The target is a cysteine methyltransferase from Eubacteriales, or possibly one domain of it: MNKEEIIEYCLTLKNTYKDCPFSDDFESVTMKHCENKKWFALLMNVNERLYLNIKTDPNYSDILRNTYDYIIPAYHMNKEHWNTIIVDEKVDKTLVKELIEQSYQLTR

The starting antibody Fv, numbered sequentially along each chain: VH: QVQLVQSGAEVKKPGASVKVSCKASGYTFTSHYIHWVRQAPGQGLEWMGRINPDTGATKYAPRLQDRVTMTRDTSTSTVYMELSSLRSEDTAVYYCARSDSKGIHYWGQGTTVTVSS VL: DVVMTQSPLSLPVTLGQPASISCKSSQSLVYYEGFIGLNWFQQRPGQSPRRLIYWVTNRDSGVPDRFSGSGSGTDFTLKISRVEAEDVGVYYCMQTFEVPLTFGQGTRLEIK

Modelled complex:
């Protein structure tokens, strides 16, 4: 999966838009709800790797981190509610889309 | 591995211009802003502006915007800062620096510009 | 423009003792939840600035754990638990929240 595929999928969700969140960076992208402006996904490049931050149920977070080596506690965000997916060509695209949609629902 | 290497020291007279170069290596040049920050002798740090090396778009500190110009050459991975109508108070060390989402992190070695009659 | 105010401006410290530097911003630096555009830099004599801490609390790689950052929205603190001789220099807070980027005035740390 790549950055463009993730952005495209996020923007298929109803009433969403993308934004460049950080003043000192033009590469990071956040996907937000139109109604409340909450972030439901954040894409960042960290050490030449693509990080996707999404919100998850805390109980599910433990399972995800123990099952998948590319899912880690959130890069900087609240680690009880957010996880980071280290995105490359090997990730399960179906799982990534499911986690994006879960994050979308949790931030509504 | 990220490196920013700046051009050498300059001595200028009031009213002249100076152009300082900053050559970047160890990363994708067009993916990160380059900033310029100066420091007068015994003084703090002053942000001068930044350039998007991909598009060439710039943002300047309002105090300097009439005198500063930033450019880049993507073929040599080099940014330039030019300051015109120099005054004695422009005597400073001039730094280039790269940022990302975490802010400014990597700094050049600095270029001393001395403005004296 | 966001005004960054540091105190003290001069900080003489005995080796091995703690040091604390305050930084206040004229407005909130919060992007979203834990993303807060406040960083700390160290400038040793004759050197370029070096980032110590980003987003209030996060130490950069190679920064000793005696350095810690804390704070919220507008009030921030850099602490050194035990000052060493190599810590001599000027410390700056910087907001990364909006352009123009702005620095505090600097705090000169010296061994007394």
């Amino acid at each position: 999966m790549n950055k463009e595929e993730i952005i495209e999928y996020c923007l298929t969700l109803k009433n969403t838009y993308k934004d460049c969140p950080f003043s000192d960076d033009f590469e990071s992208v956040t996907m937000k709800h139109c109604e409340n402006k909450k972030w439901f996904a954040l894409l960042m490049n960290v050490n030449e790797r693509l990080y996707l931050n999404i919100k998850t149920d805390p109980n599910y977070s433990d399972i995800l981190r123990n099952t998948y080596d590319y899912i880690i506690p959130a890069y900087h965000m609240n680690k009880e509610h957010w996880n980071t997916i280290i995105v490359d060509e090997k990730v399960d695209k179906t799982l990534v889309k499911e986690l994006i949609e879960q994050s979308y629902q949790l931030t509504r | 591995q990220v490196q920013l290497v700046q051009s050498g020291a300059e001595v200028k007279k009031p009213g002249a211009s100076v152009k300082v170069s900053c050559k970047a290596s160890g990363y994708t040049f067009t993916s990160h802003y380059i900033h310029w920050v100066r420091q007068a002798p015994g003084q703090g740090l002053e942000w001068m502006g930044r350039i998007n090396p991909d598009t060439g778009a710039t943002k300047y500190a309002p105090r300097l915007q009439d005198r500063v110009t930033m450019t880049r050459d993507t073929s040599t991975s080099t940014v330039y800062m030019e300051l015109s109508s120099l005054r004695s108070e422009d005597t400073a060390v001039y730094y280039c620096a790269r940022s990302d989402s975490k802010g400014i992190h990597y700094w050049g070695q600095g270029t001393t510009v001395t403005v004296s009659s | 423009d966001v005004v960054m105010t540091q105190s003290p401006l001069s900080l003489p410290v005995t080796l091995g003792q703690p040091a604390s530097i305050s930084c206040k911003s004229s407005q909130s630096l919060v992007y979203y939840e834990g993303f807060i555009g406040l960083n700390w830099f160290q400038q040793r004599p004759g050197q370029s600035p070096r980032r110590l801490i980003y987003w209030v609390t996060n130490r950069d790689s190679g920064v000793p754990d005696r350095f810690s950052g804390s704070g919220s929205g507008t009030d921030f603190t850099l602490k050194i638990s035990r000052v060493e001789a190599e810590d001599v220099g000027v410390y700056y807070c910087m907001q990364t929240f909006e352009v123009p980027l702005t620095f505090g005035q600097g705090t000169r740390l010296e061994i007394k």

All structures and effects on binding described here are computed predictions, not measurements.

## Mutant 1

Problem. Statement: swapping VH Ser99 to Arg, VL Tyr31 to Val, VL Trp55 to Asn and VL Thr96 to Lys would impair recognition of the target. True?

Solution. True, predicted recognition is severely impaired, and the starting design remains the parent. In that parent, VL Tyr31 lies against target Pro21 and Phe22, VL Trp55 covers target Met44, Tyr75 and His76, and VH Ser99 hydrogen-bonds to the target's Asp24 backbone. Losing both aromatic rings plausibly hurts, but the mutant cannot be placed reliably, so its contacts are unknown.

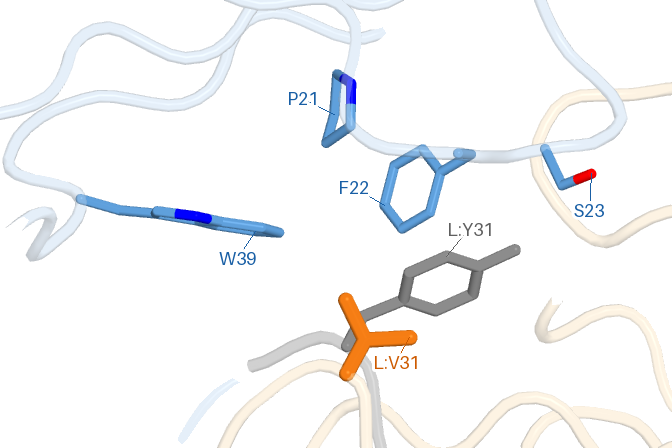
VL Tyr31 (gray) to Val (orange), overlaid on the parent's pose, with target Pro21, Phe22, Ser23 and Trp39 in blue. Each close-up shows one of several predicted models, with close polar atoms joined by dashes; the text goes by what most predictions agree on, which may be fewer bonds.

## Mutant 2

Problem. Could VH Arg50 to Leu, VH Asp100 to Lys, VL Trp55 to Val and VL Thr96 to Gln give the binder a tighter hold?

Solution. No, a far looser hold is predicted, with no dependable binding arrangement. Leucine cannot reproduce the side-chain hydrogen bond from VH Arg50, in CDR-H2, to the target's Ser23 backbone. In CDR-L2, valine offers much less surface than VL Trp55. The other two positions only graze the target in the parent, though they may share the blame.

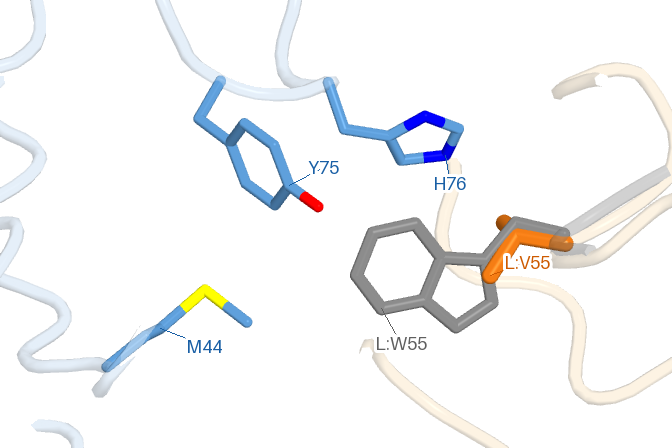
VL Trp55 to Val, overlaid on the parent's pose, with target Met44, Tyr75 and His76.

## Mutant 3

Problem. With VH Thr30 to Asp, VH Tyr33 to Thr, VH Gly103 to Asn and VL Tyr32 to Asp, is binding tightened or loosened?

Solution. Loosened, by the look of the prediction. VH Thr33 gains hydrogen bonds to target Phe26 and Glu27 but gives up the tyrosine's packing against Asp24. VL Asp32 keeps target Trp39 while losing Lys38 and Met77. The other swapped residues stay marginal. The new polar contacts apparently fail to repay the lost aromatic packing.

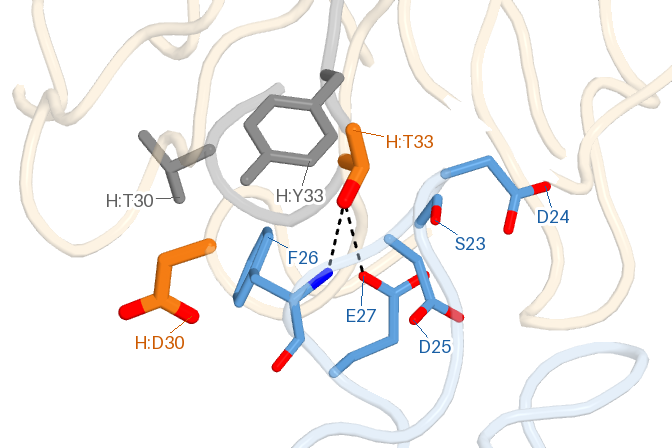
VH Tyr33 to Thr and VH Thr30 to Asp, with target Ser23 through Glu27.

## Mutant 4

Problem. Would VH Ser31 to Tyr, VH Tyr33 to Ile, VH His35 to Tyr and VL Leu101 to Thr tighten or loosen the grip?

Solution. Loosen it greatly, according to the model, which finds no convincing complex. All four positions face the target loop from Asp24 to Glu27, where VH Tyr33 spans Asp24, Asp25 and Phe26. Removing that ring while adding bulk beside it in CDR-H1 probably spoils the fit.

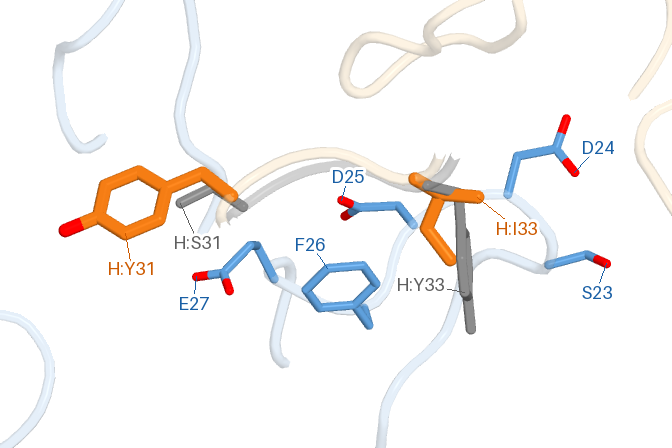
VH Tyr33 to Ile and VH Ser31 to Tyr, overlaid on the parent's pose, with target Ser23 through Glu27.

## Mutant 5

Problem. Statement: VH His32 to Leu with VL Val99 to Gln would impair recognition. True?

Solution. True, recognition is expected to suffer. VH Leu32 stays at the fringe. VL Gln99, in CDR-L3, gains a hydrogen bond to the target's Ser23 backbone, while VH Arg50 loses its own. This may be a poor trade, but other contacts form too, so the loss is not fully explained.

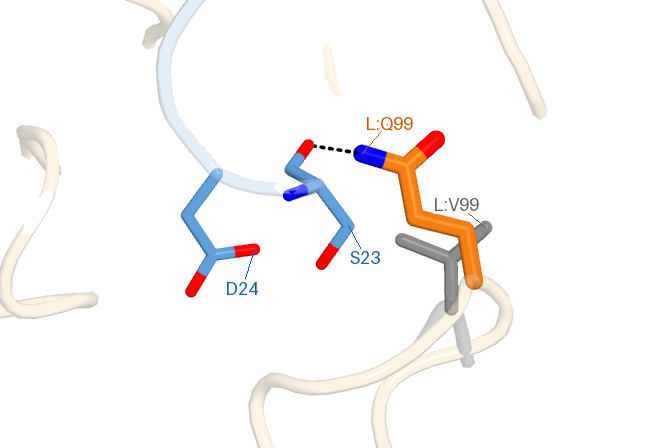
VL Val99 to Gln, with target Ser23 and Asp24.

## Mutant 6

Problem. Could VL Tyr32 to Lys and VL Glu98 to Tyr give a tighter hold?

Solution. No, the computed hold is much looser, and the binder's placement becomes uncertain. VL Tyr32, in CDR-L1, normally rests on target Lys38, Trp39 and Met77. Lysine removes the ring and may repel target Lys38. VL Glu98 only brushes target Ser23, but its swap could also contribute.

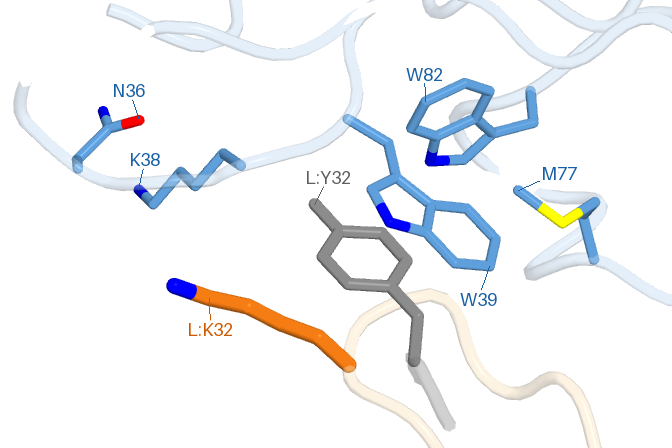
VL Tyr32 to Lys, with target Lys38, Trp39, Met77 and Trp82.

## Mutant 7

Problem. With VH Ser101 to His and VL Tyr31 to Asp, is binding tightened or loosened?

Solution. Loosened, as modelled. VH His101 keeps the serine's contacts with target Phe22 and Asp25 and also reaches Met44. VL Asp31, however, loses the tyrosine's packing on target Pro21 and Phe22 and its hydrogen bond to the Ser23 backbone. Neighbouring VL Tyr32 also leaves target Trp39 and Met77, making the CDR-L1 swap the likelier cause.

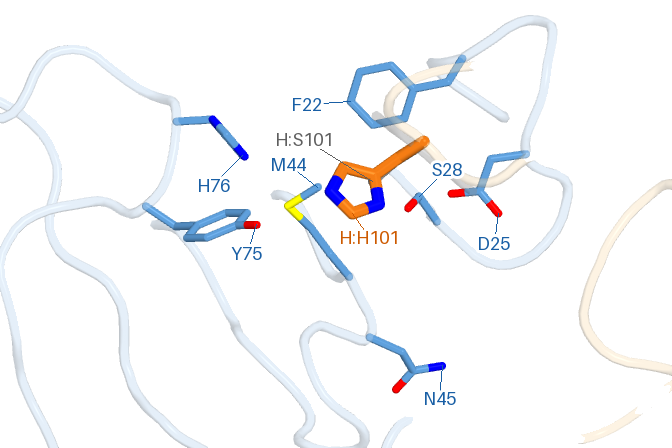
VH Ser101 to His, with target Phe22, Asp25 and Met44.

## Mutant 8

Problem. Would VH Thr30 to Tyr, VH Ser99 to Arg, VH Asp100 to Met and VL Tyr32 to Trp tighten or loosen the grip?

Solution. Loosen it sharply, the prediction says. In CDR-H3, neither VH Arg99 nor VH Met100 settles against the target, and the serine's bond to the target's Asp24 backbone disappears. VL Trp32, despite its size, retains target Trp39 without Lys38 or Met77, and VH Tyr30 remains peripheral. Extra bulk evidently does not guarantee extra contact.

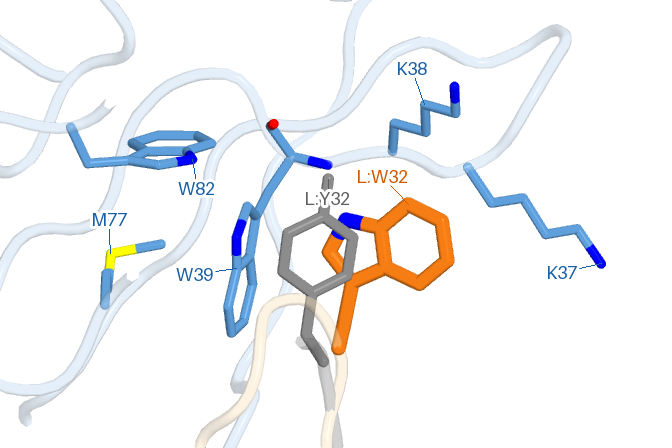
VL Tyr32 to Trp, with target Lys38, Trp39 and Met77.

## Mutant 9

Problem. Statement: VH Ser101 to Leu with VL Trp55 to Gln would impair recognition. True?

Solution. True, modelled recognition falls steeply, and no trustworthy complex emerges. Glutamine is unlikely to replace the broad indole face that VL Trp55 offers target Met44, Tyr75 and His76. That fits mutants 1 and 2, although this pair alone cannot separate the two swaps.

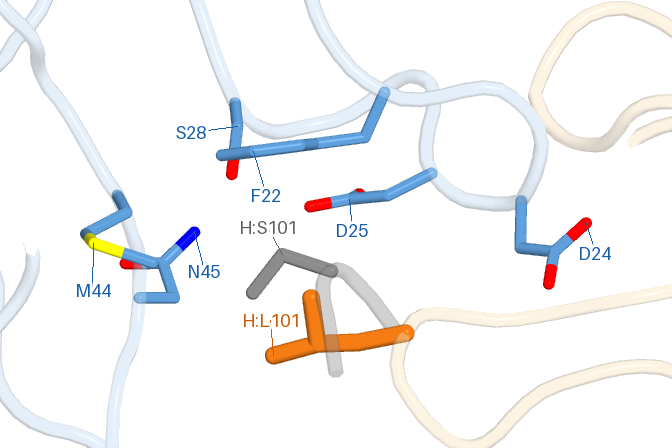
VH Ser101 to Leu, with target Phe22, Asp24, Asp25 and Met44.

## Mutant 10

Problem. Could VH Ser31 to Lys and VH Ser101 to Leu give a tighter hold?

Solution. Yes, a tighter hold is predicted, and this mutant becomes the parent. VH Leu101 keeps target Phe22 and Asp25 and adds Met44, a suitable nonpolar partner. VH Lys31 still lies against target Glu27, now with a complementary charge. Either swap may help, and the gain survives the loss of hydrogen bonds to target Tyr75 and His76. The leucine's presence here also points to the VL Trp55 swap as mutant 9's trouble.

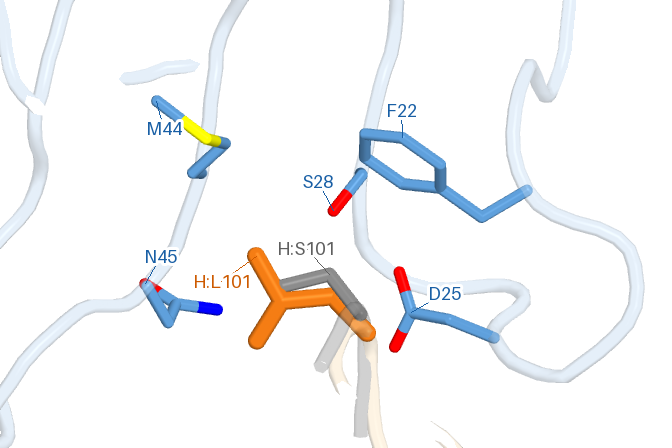
VH Ser101 to Leu, with target Phe22, Asp25, Ser28 and Met44.

## Mutant 11

Problem. With VH Arg50 to Trp and VL Glu98 to Tyr, is binding tightened or loosened?

Solution. Greatly loosened, going by the model, which cannot settle on a placement. Both positions face target Ser23, whose backbone hydrogen-bonds with VH Arg50. Large rings may break that bond and crowd the loop. VL Tyr98 also appears in mutant 6, so neither swap can be cleared.

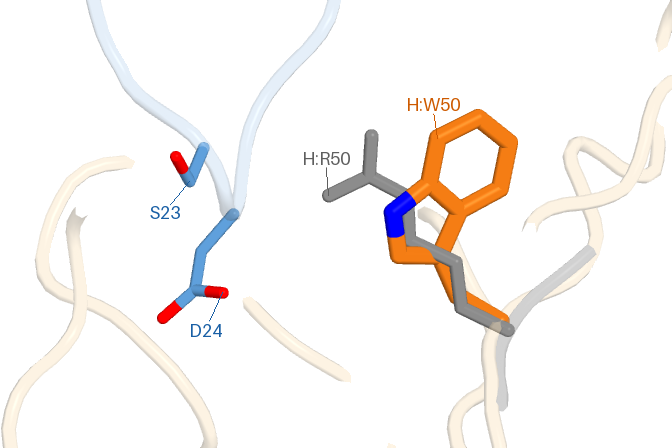
VH Arg50 to Trp, overlaid on the parent's pose, with target Ser23 and Asp24.

## Mutant 12

Problem. Would VH Tyr33 to Ile and VL Thr96 to Tyr tighten or loosen the grip?

Solution. Loosen it, by a wide predicted margin, leaving the bound geometry unresolved. As in mutant 4, a branched side chain replaces the flat ring lying along target Asp24 to Phe26. VL Thr96 already sits against target Asp24 in this parent, so tyrosine may lack room there.

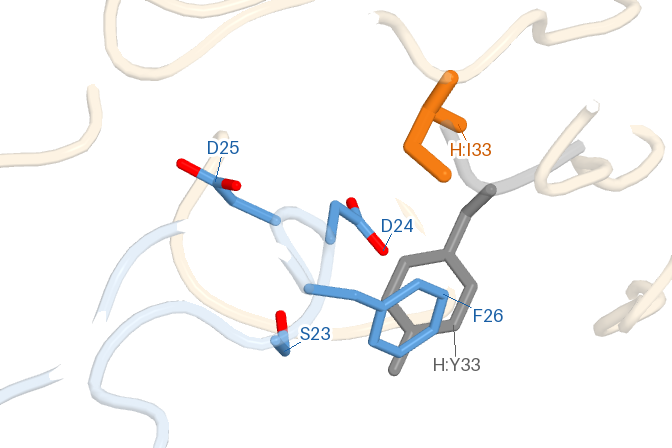
VH Tyr33 to Ile, with target Ser23 through Phe26.

## Mutant 13

Problem. Statement: VH Ile104 to Met with VL Glu33 to Asp would impair recognition. True?

Solution. True, computed recognition is impaired. VL Glu33 leans on target Met77, whereas aspartate, with the same charge but one carbon fewer, only skims that patch. VH Met104 loses the isoleucine's faint touch on target Asp24. Shorter reach in CDR-L1 is a plausible explanation.

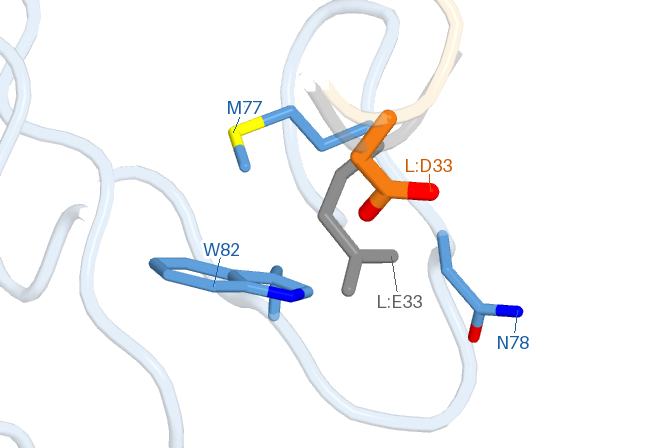
VL Glu33 to Asp, with target Met77, Asn78 and Trp82.

## Mutant 14

Problem. Could VH His32 to Leu and VH Arg50 to Ser give a tighter hold?

Solution. No, the expected hold is far looser, without a credible docking position. Serine is probably too short to reach the target's Ser23 backbone as arginine does. VH Leu32 accompanies a milder loss in mutant 5, so suspicion falls mainly on removing VH Arg50.

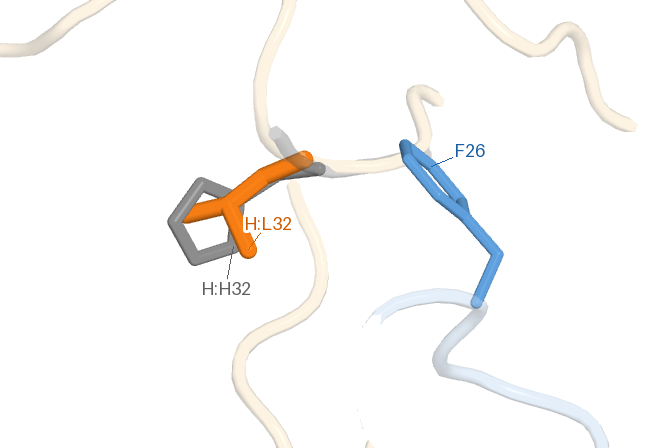
VH His32 to Leu, overlaid on the parent's pose, with target Phe26.

## Mutant 15

Problem. With VH Lys102 to Glu, VL Val30 to Leu, VL Gly34 to Asp and VL Asn58 to Asp, is binding tightened or loosened?

Solution. Tightened, by the look of the model, and all four swaps pass into the new parent. VL Asp34 keeps the glycine's backbone hydrogen bond to target His76, adding packing and a bond between their backbones. VL Asp58, in CDR-L2, hydrogen-bonds to the same histidine, which the parent's asparagine scarcely reaches. Carboxylates make good partners for a histidine donor, so these aspartates probably account for the gain. VH Glu102 and VL Leu30 make no lasting contact.

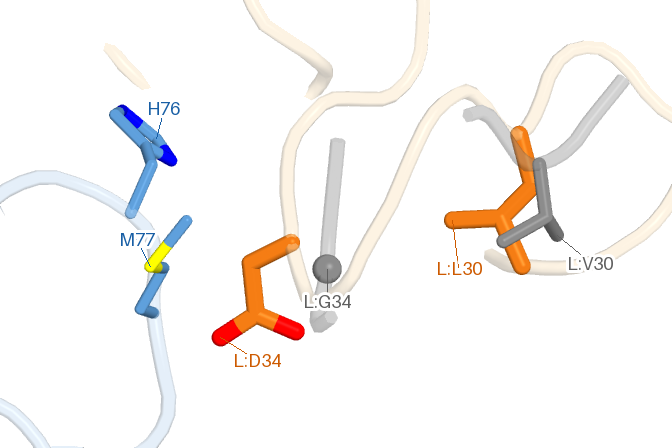
VL Gly34 to Asp and VL Val30 to Leu, with target His76 and Met77.

## Mutant 16

Problem. Would VH Ile104 to Lys and VL Leu101 to Phe tighten or loosen the grip?

Solution. Tighten it, the prediction indicates, and both swaps are kept. VH Lys104 turns a marginal CDR-H3 position into a salt bridge with target Glu48. VL Phe101, in CDR-L3, covers target Ser23 as well as the leucine's partner Asp24. Nearby, VH His35 bonds to target Asp24 and VH Glu102 meets target Asn45 and Val46, although some contacts lapse, including VH Leu101 with target Met44. Charge pairing and broader packing may both contribute.

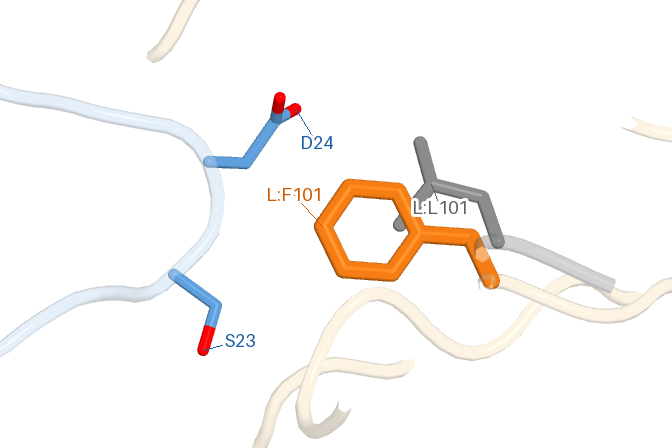
VL Leu101 to Phe, with target Ser23 and Asp24.

## What the target wants

Mutant 16, which carries the swaps from mutants 10 and 15, is the best design and is predicted to bind far better than the start: VH: QVQLVQSGAEVKKPGASVKVSCKASGYTFTKHYIHWVRQAPGQGLEWMGRINPDTGATKYAPRLQDRVTMTRDTSTSTVYMELSSLRSEDTAVYYCARSDLEGKHYWGQGTTVTVSS VL: DVVMTQSPLSLPVTLGQPASISCKSSQSLLYYEDFIGLNWFQQRPGQSPRRLIYWVTDRDSGVPDRFSGSGSGTDFTLKISRVEAEDVGVYYCMQTFEVPFTFGQGTRLEIK

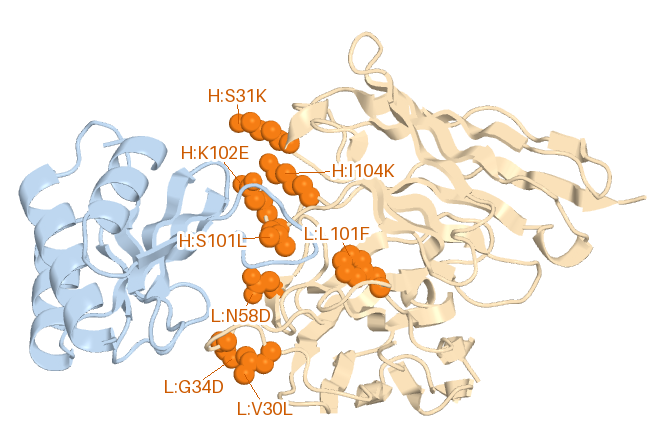
The final complex, with the target pale blue, the binder pale orange and side chains that differ from the start as orange spheres.

Along the target loop from Pro21 to Glu27, the predictions favor aromatic rings at VH Tyr33, VL Tyr31 and VL Phe101, with VH Arg50 as a long hydrogen-bond donor and VH Leu101 supplying nonpolar bulk. More rings, VL Tyr32, Phe35 and Trp55, cover the target surface formed by Phe22, Trp39, Met44 and Tyr75 to Met77.

Around this core, they favor charges suited to their neighbours: VH Lys31 by target Glu27, VH Lys104 by target Glu48, and VL Asp34 and Asp58 by target His76. VL Glu33 seems to need its full length to reach target Met77.

They disfavor replacing VH Tyr33, VH Arg50, VL Tyr31, VL Tyr32 or VL Trp55, and putting bulky residues at VH Ser99, VL Thr96 or VL Glu98. Because no swap is tested alone, each preference is an inference, but together they suggest keeping the aromatic core and building on its lightly engaged neighbours.